# Interface mutations in a minibinder against a halobacterial MOSC domain protein

## The starting design

The starting design was a 63-residue minibinder that lay mainly across the surface loops of its target, a MOSC domain-containing protein from Halobacteria. All structures were predicted, and every statement about binding was inferred from them without measurement.

Target sequence: MARLDRLRVYPVKGLDGIELEASDVLEGGTLAYDREFALFDEADEVLNGKRDDRVHDLATDFDPAIHTLTVETPGGETRAFDLEADRETAAAWFGEFFDEALSFERDPSLGYVDRREMGPSVISTATLRTVADWFDGMTVEGARRRLRANVEVAGVEPFWEDRFVGEDAPAFEIGDVRFEGVTPCGRCVVPQRDPDTGESIPEFRERFVRKREETFPDWADSDAFDHYYSAMIIARVPETNRGATLRAGDSIEIVAN

Starting binder: RRRYYRDPEEEKRAREALEEYKRENGLKSLDDFTDEQFEEFMEQLAAMGLDLSFNNLFFNSDD

Predicted structure:
């Protein structure tokens, strides 16, 4: 039976995620705390995992109740930063680490998401397991960390979520919250890199594409997929359902669009 | 500064550019691009100011 199993948000763009028991859908359709903060250089370009693989050298955690980022370096140094009160100190520290001038910015209403008018990403655990099996030594947790989804669904078949994109696709509800599939989530260089070391798997995209095509589900509309280098979907919460709370354990129902 | 919102007109232009490049080069999908064709196409998009919108459409993971 389909259910919401895990909620994960990424409070600082490019850095590690946190798992939540519950998350609010904001007025703009994103999840609370998701990419709420970001680092920018002097050219106003955002720092993220696509741009600088040294983000993987840092182990981070975030406490949303007190807006505190904890960072651990490879040398074992640990720092804590109050991102509500003292972002300038945090920015200076990160600037020294990355050897560039950085500013630390906050958007608590929408976050620094690349797709501002879309919603959370959705993947099934079965999809994560399938992807992990495509690569020697990859665990389900490894796949989860590489793909960086917001909503993880249990109790369904691999690529269950693919059915919700395309012209005639159905919608789904998590609890009482309606979701409408927008697009498959096309992948970048981030999934090929080890989350702890930044090392790339050779020929990752080529293997991913072959395996994805071989396992493409009968229930998905192939016309909705511009390419097979995709995993998970991006789904939109209609405005009338925003302000609601998603909770781990919520049941999921497929509904007519 | 990198954009933090969609631009539907740029997205439309990016889609049109993709379809034209595919037609001119006999390609059916992004999966058929060689690495060299992909780099060439992305350089063309950057020259037109459309590379960010293209990435948002087709390589649209947050991070």
């Amino acid at each position: 039976m389909a259910r919401l199993d895990r909620l994960r948000v990424y409070p600082v763009k490019g850095l590690d995620g946190i798992e939540l028991e519950a998350s609010d859908v904001l007025e703009g359709g994103t999840l609370a705390y998701d990419r709420e903060f970001a680092l920018f250089d002097e050219a106003d370009e955002v720092l993220n995992g696509k741009r600088d693989d040294r983000v993987h050298d840092l182990a981070t955690d975030f406490d949303p109740a007190i807006h505190t980022l904890t960072v651990e370096t490879p040398g074992g140094e640990t720092r804590a930063f109050d991102l509500e009160a003292d972002r300038e100190t945090a920015a200076a520290w990160f600037g020294e680490f990355f050897d560039e001038a950085l500013s630390f910015e906050r958007d608590p209403s929408l976050g620094y998401v690349d797709r501002r008018e879309m919603g959370p990403s959705v993947i099934s655990t079965a999809t994560l397991r399938t992807v992990a099996d495509w690569f020697d030594g990859m665990t389900v947790e490894g796949a989860r960390r590489r793909l960086r989804a917001n909503v993880e669904v249990a109790g369904v078949e691999p690529f269950w979520e693919d059915r919700f994109v395309g012209e005639d696709a159905p919608a789904f509800e998590i609890g009482d919250v309606r979701f409408e599939g927008v697009t498959p989530c096309g992948r970048c260089v981030v999934p090929q890199r080890d989350p702890d070391t930044g090392e790339s798997i050779p020929e990752f995209r080529e293997r991913f594409v072959r395996k994805r095509e071989e396992t493409f589900p009968d229930w998905a509309d192939s016309d909705a997929f511009d390419h097979y280098y995709s995993a998970m979907i991006i789904a939109r919460v209609p405005e009338t359902n925003r302000g609601a709370t998603l909770r781990a354990g919520d049941s999921i129902e497929i509904v007519a669009n | 500064r990198r954009r933090y919102y969609r631009d539907p007109e740029e997205e439309k232009r990016a889609r049109e550019a993709l379809e034209e490049y595919k037609r001119e080069n006999g390609l059916k999908s992004l999966d058929d691009f060689t690495d060299e064709q992909f780099e060439e196409f992305m350089e063309q998009l950057a020259a037109m100011g459309l590379d960010l919108s293209f990435n948002n459409l087709f390589f649209n993971s947050d991070d």

The binder's C-terminal tail made the most extensive contacts. Asn60 and Ser61 ran along the target backbone around Gly186, while Asp62 and Asp63 formed salt bridges with target Lys13 and Arg148, respectively. Binder Phe58 and Phe59 lay near target His227, as did Leu30 and Asp31 of the binder's central loop. The N-terminus rested against target Asp44, Glu45 and Arg116.

## The central loop, termini and third helix

Mutating binder Asp31 to Leu made the modelled interaction weaker. The aspartate had rested against target Val209, His227 and Tyr228 and hydrogen bonded to the Tyr228 backbone. Leucine has no polar group for such a bond, a plausible cause, although the variant could not be placed reliably on the target.

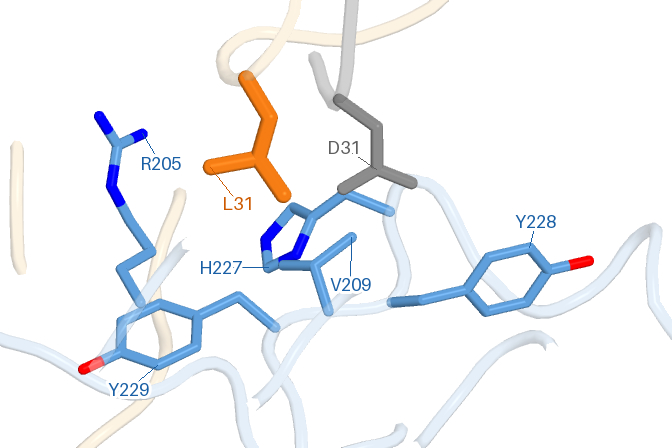
Binder Asp31 (gray) to Leu (orange), with target residues including Val209, His227 and Tyr228 in blue. Dashes in these pictures mark polar contacts in a single prediction; the discussion ignores those that don't recur across predictions.

In the binder's tail, Asn60 to Pro was predicted to destabilize the complex. Asparagine had bonded to the backbone of target Pro184 and Gly186 through its side chain, and to Gly186 through its main chain. No dependable binding geometry emerged for proline, which lacks both the side-chain amide and a backbone NH and probably could not maintain this pairing.

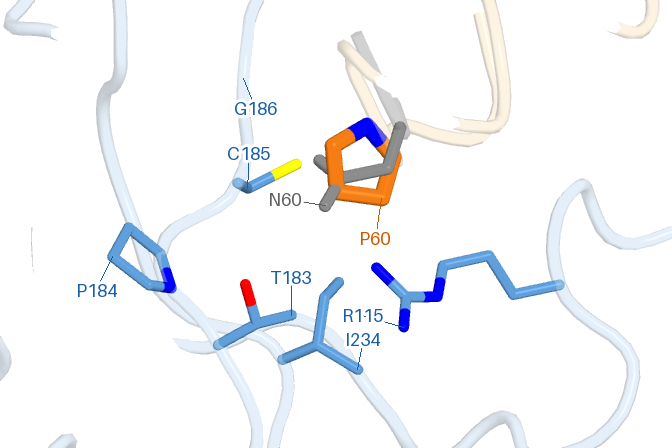
Binder Asn60 to Pro beside target Pro184, Cys185 and Gly186.

Near the binder's N-terminus, Tyr4 to Asp left the modelled interface about as good as before and was not kept. The ring had leaned on target Arg116, whereas the shorter aspartate only grazed it, forming no salt bridge despite the complementary charge.

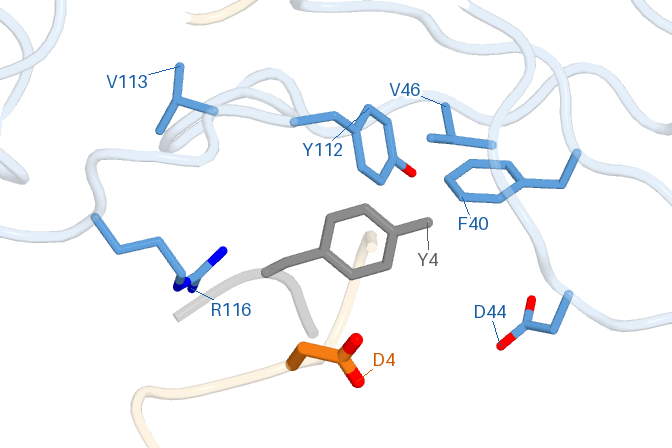
Binder Tyr4 to Asp near target Val113 and Arg116.

With Phe58 to Leu, in the binder's third helix, the modelled interface deteriorated. Phenylalanine had lain against target Asp226 while its backbone bonded to His227. The variant's position was uncertain, but the smaller, nonaromatic side chain may have supported this end of the helix less well.

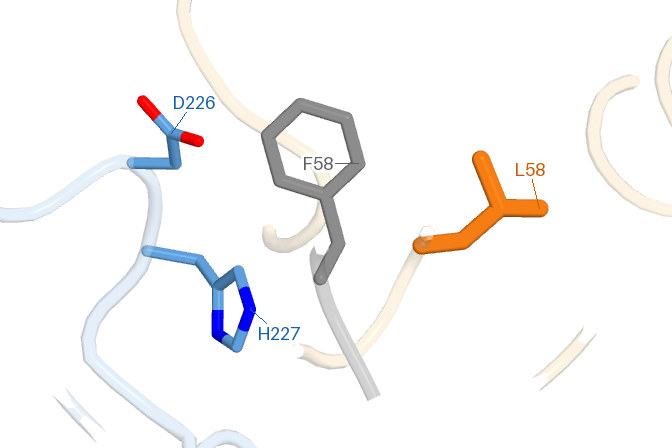
Binder Phe58 to Leu with target Asp226 and His227.

In the same helix, Leu52 to Lys made the modelled interaction stronger. Leucine had made no consistent contact with the target, whereas the long, positively charged lysine reached target Glu45. This new salt bridge probably explained the gain, and Lys52 entered the parent sequence, the best design so far and the basis for subsequent variants.

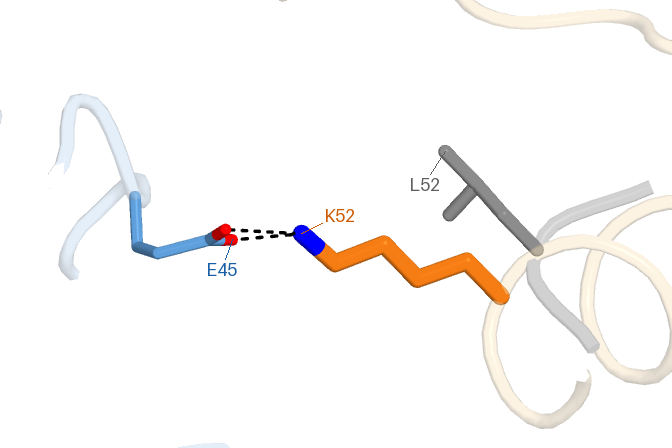
Binder Leu52 to Lys with target Glu45.

## The tail and the loop contacts

Binder Ser61 to Asp had no appreciable effect on predicted stability, so the parent sequence kept serine. In that parent, Ser61 only skimmed the target, while aspartate formed a salt bridge with target Arg187 and a hydrogen bond to the Cys188 backbone. Binder Asn60, however, exchanged a bond to the backbone of target Gly186 for one to Arg115, which may have offset the additions.

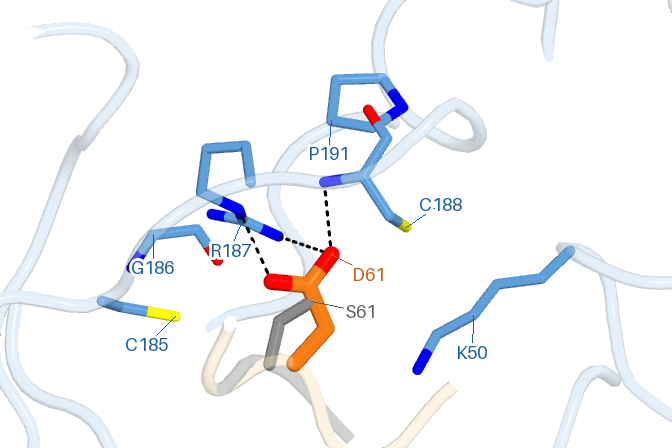
Binder Ser61 to Asp beside target Gly186, Arg187 and Cys188.

A variant combining binder Asp31 to Gln, Asn56 to Gln and Ser61 to Leu weakened the modelled interaction. The mutations affected residues that had bonded to target Tyr228, bonded to Arg115 and lightly touched the Gly186 region, respectively. Without a trustworthy model of the complex, and with all three changed together, the loss could not be assigned to any one.

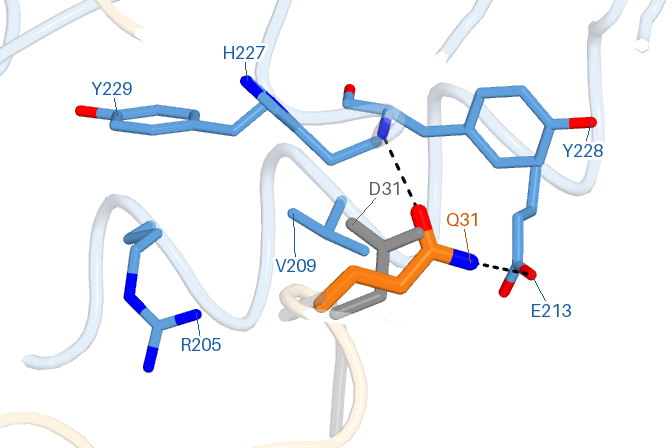
Binder Asp31 to Gln near target Val209, His227 and Tyr228.

The modelled interface was essentially unchanged by binder Tyr4 to Phe, which was not carried forward. Both rings lay against target Arg116, suggesting that the hydroxyl contributed little in this parent sequence.

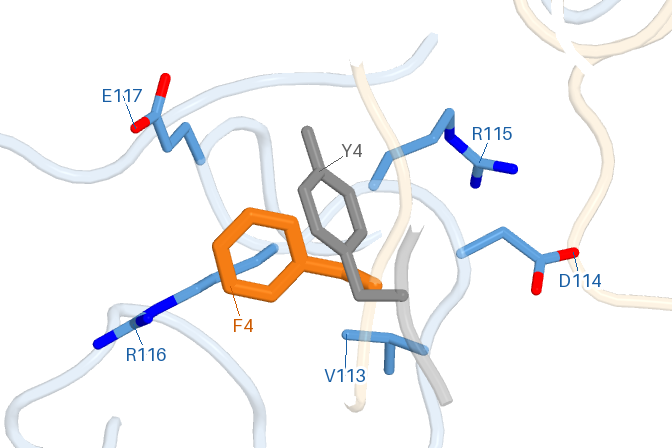
Binder Tyr4 to Phe alongside target Val113 to Glu117.

When binder Asp31 was mutated to Asn, the modelled interface improved, and Asn31 joined the parent sequence. Asparagine preserved the packing against target Val209, His227 and Tyr228 and the bond to the Tyr228 backbone, so the contacts alone did not explain the gain. A neutral amide of nearly the same shape may be easier to shield from water than a carboxylate.

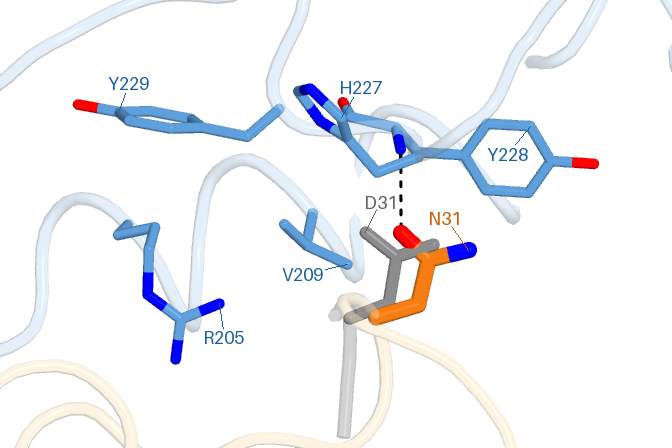
Binder Asp31 to Asn with target Val209, His227 and Tyr228.

Binder Arg2 to Tyr was predicted neither to stabilize nor to destabilize the complex. Arginine had by now only brushed target Asp44. Tyrosine settled against target Phe40 and Tyr112 and hydrogen bonded to Asp114 and the Val113 backbone, while binder Tyr4 also gained contact with Asp114. Why these additions brought no benefit was unclear, and the mutation was not retained.

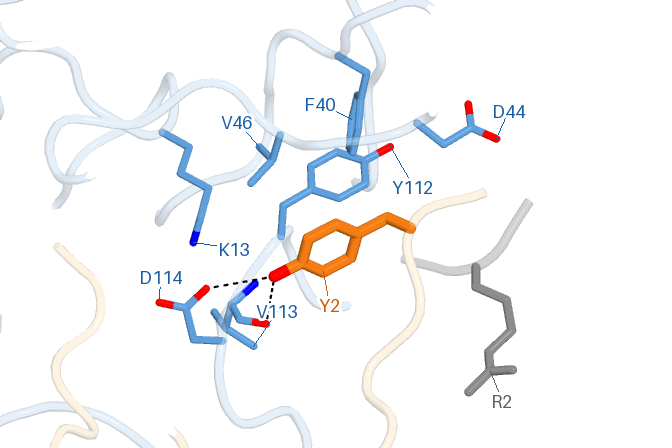
Binder Arg2 to Tyr among target Phe40, Tyr112, Val113 and Asp114.

## Around target Arg205 and His227

Binder Asn31 to Phe made the modelled interaction much weaker, and no reliable bound arrangement was found. The ring could not reproduce asparagine's hydrogen bond to target Tyr228 and was probably too bulky for the space beside Val209 and His227.

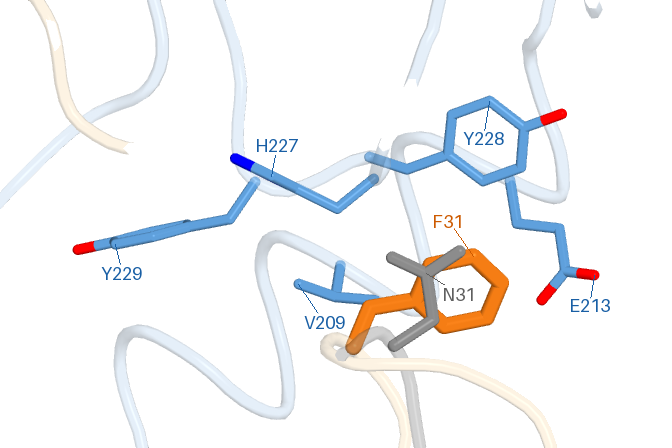
Binder Asn31 to Phe near target Val209, His227 and Tyr228.

Together, binder Arg1 to Tyr, Asn31 to Met and Asn60 to Gln were predicted to destabilize the complex. Tyr1 met target Phe40, Val46 and Tyr112, where arginine had lacked a steady contact. Met31 still touched target Val209 and His227 but lost the Tyr228 bond, and binder Leu30 and Asp35 lost contacts with target His227 and Glu206. Gln60 kept the bonds to target Gly186 but not those to Thr183 and Pro184, although neighboring tail residues gained contacts. The lost hydrogen bonds may have outweighed the gains, but no single mutation could be blamed.

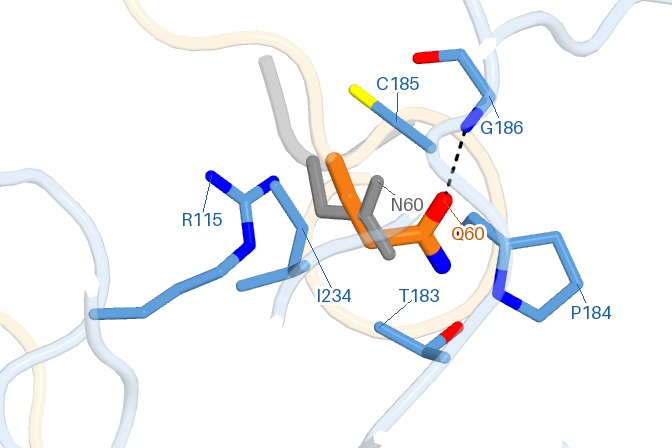
Binder Asn60 to Gln with target Arg115 and Thr183 to Gly186.

The modelled interface deteriorated sharply with Phe33 to His in the binder's central loop. Both residues bonded to target Arg205 through their backbone, and binder Ser61 gained contact with target Arg187, so the contacts offered no explanation. The more hydrophobic phenyl ring may have helped hold the binder's own loop in shape.

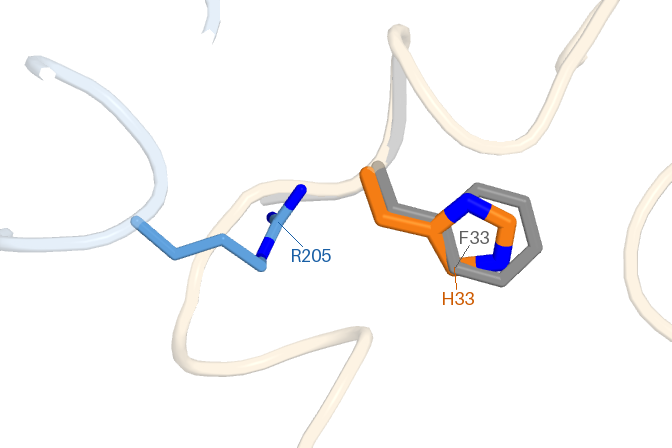
Binder Phe33 to His beside target Arg205.

## The N-terminal segment, helices and tail

Binder Arg2 to Asp was predicted to stabilize the complex and was adopted into the parent sequence. A glancing contact with target Asp44 gave way to a salt bridge with Arg116. Binder Tyr4 also gained a bond to the backbone of target Val113 and contact with Asp114. The charge reversal apparently seated the N-terminus better, even though binder Arg6 approached the like-charged target Arg115 and binder Asp62 lost its packing against target Asp114.

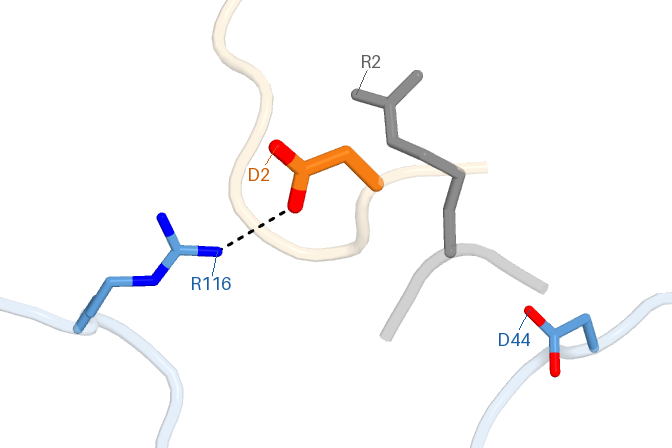
Binder Arg2 to Asp with target Asp44 and Arg116.

After binder Phe58 to Tyr, the modelled interaction held steady, and phenylalanine remained in the parent sequence. Tyrosine kept the contact with target Asp226 and the backbone bond to His227, though it no longer packed against the histidine. Set beside the leucine result, this suggested a preference for an aromatic ring.

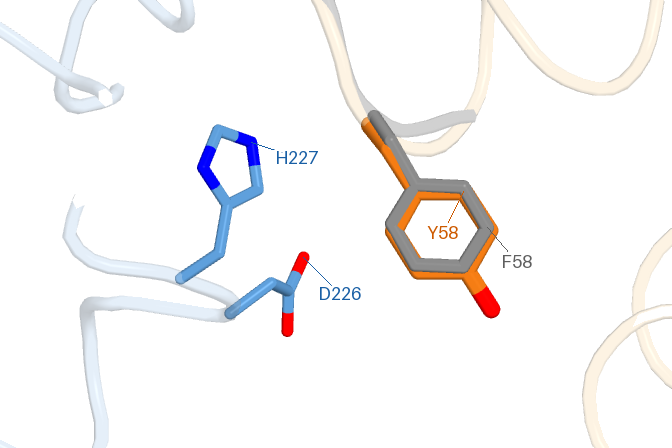
Binder Phe58 to Tyr with target Asp226 and His227.

Combining binder Phe38 to Leu, Asn55 to Glu and Ser61 to Asp improved the modelled interface, and all three were carried forward. Leu38, in the second helix, lay against target Arg205 as phenylalanine had. Position 55, in the third helix, traded a marginal contact with target Lys50 for one with Arg115. Asp61 replaced serine's faint contacts with a salt bridge to target Arg187 and a bond to the Cys188 backbone, while binder Phe59 lost contact with target Gly186. Asp61 made the clearest new interactions, but it had been neutral alone in an earlier parent, so the gain could be credited only to the combination.

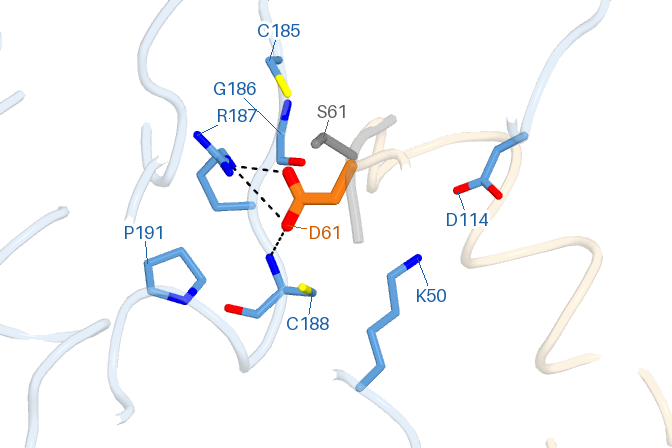
Binder Ser61 to Asp near target Gly186, Arg187 and Cys188.

Binder Tyr4 to Phe, repeated in this background, left predicted stability about the same and was not kept. Tyrosine had lain along target Leu110 and Val113 to Arg116, bonding to the Gly111 and Val113 backbones. Phenylalanine instead touched target Lys13, Phe40, Tyr112 and Asp114. This repacking, with added contacts from binder Arg3, Phe59 and Asn60, may have compensated for the missing bonds.

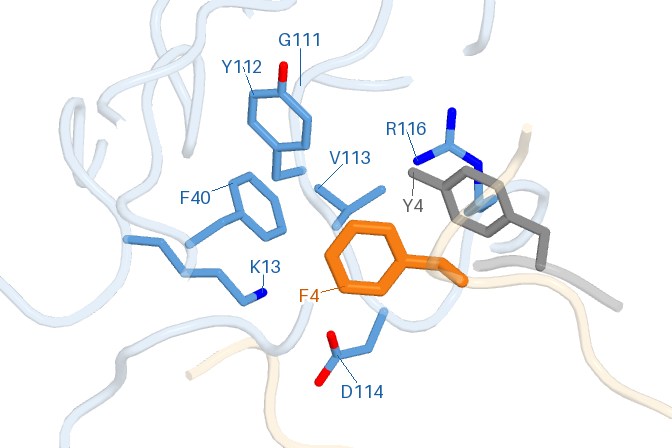
Binder Tyr4 to Phe among target Lys13, Phe40, Tyr112 and Asp114.

## The interface as a whole

The best design carried Arg2 to Asp, Asp31 to Asn, Phe38 to Leu, Leu52 to Lys, Asn55 to Glu and Ser61 to Asp. Its interface was predicted with confidence, and the modelled interaction was far stronger than at the start.

Final binder: RDRYYRDPEEEKRAREALEEYKRENGLKSLNDFTDEQLEEFMEQLAAMGLDKSFENLFFNDDD

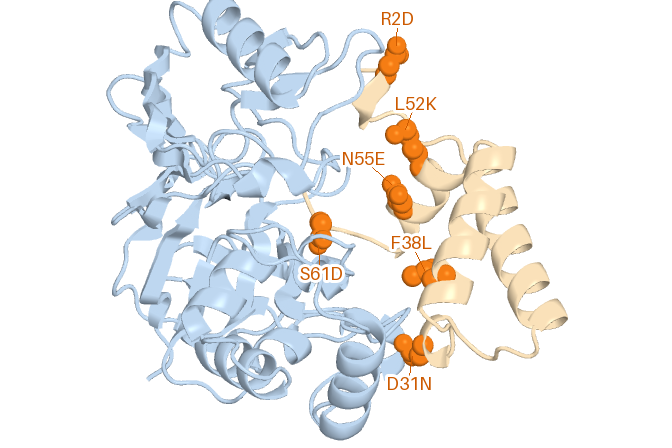
The final complex, with the target pale blue, the binder pale orange and the mutated side chains as orange spheres.

The predictions favored a binder that paired compact polar side chains with the target's backbone. Asparagine was the best residue tried at binder position 31, against target Tyr228, and at position 60, against Gly186. Complementary charges surrounded these anchors: binder Lys52 met target Glu45, and the acidic tail placed Asp61 by target Arg187 and Asp63 by Arg35 and Arg148. Aspartate was also favored at binder position 2, although its bridge to target Arg116 was not evident in the final model.

The models further favored an aromatic ring at binder position 58 and phenylalanine over histidine at 33, while position 4 tolerated each replacement tried. They argued against hydrophobic side chains at 31, proline at 60 and leucine at 58, and most strongly against phenylalanine at 31 and histidine at 33.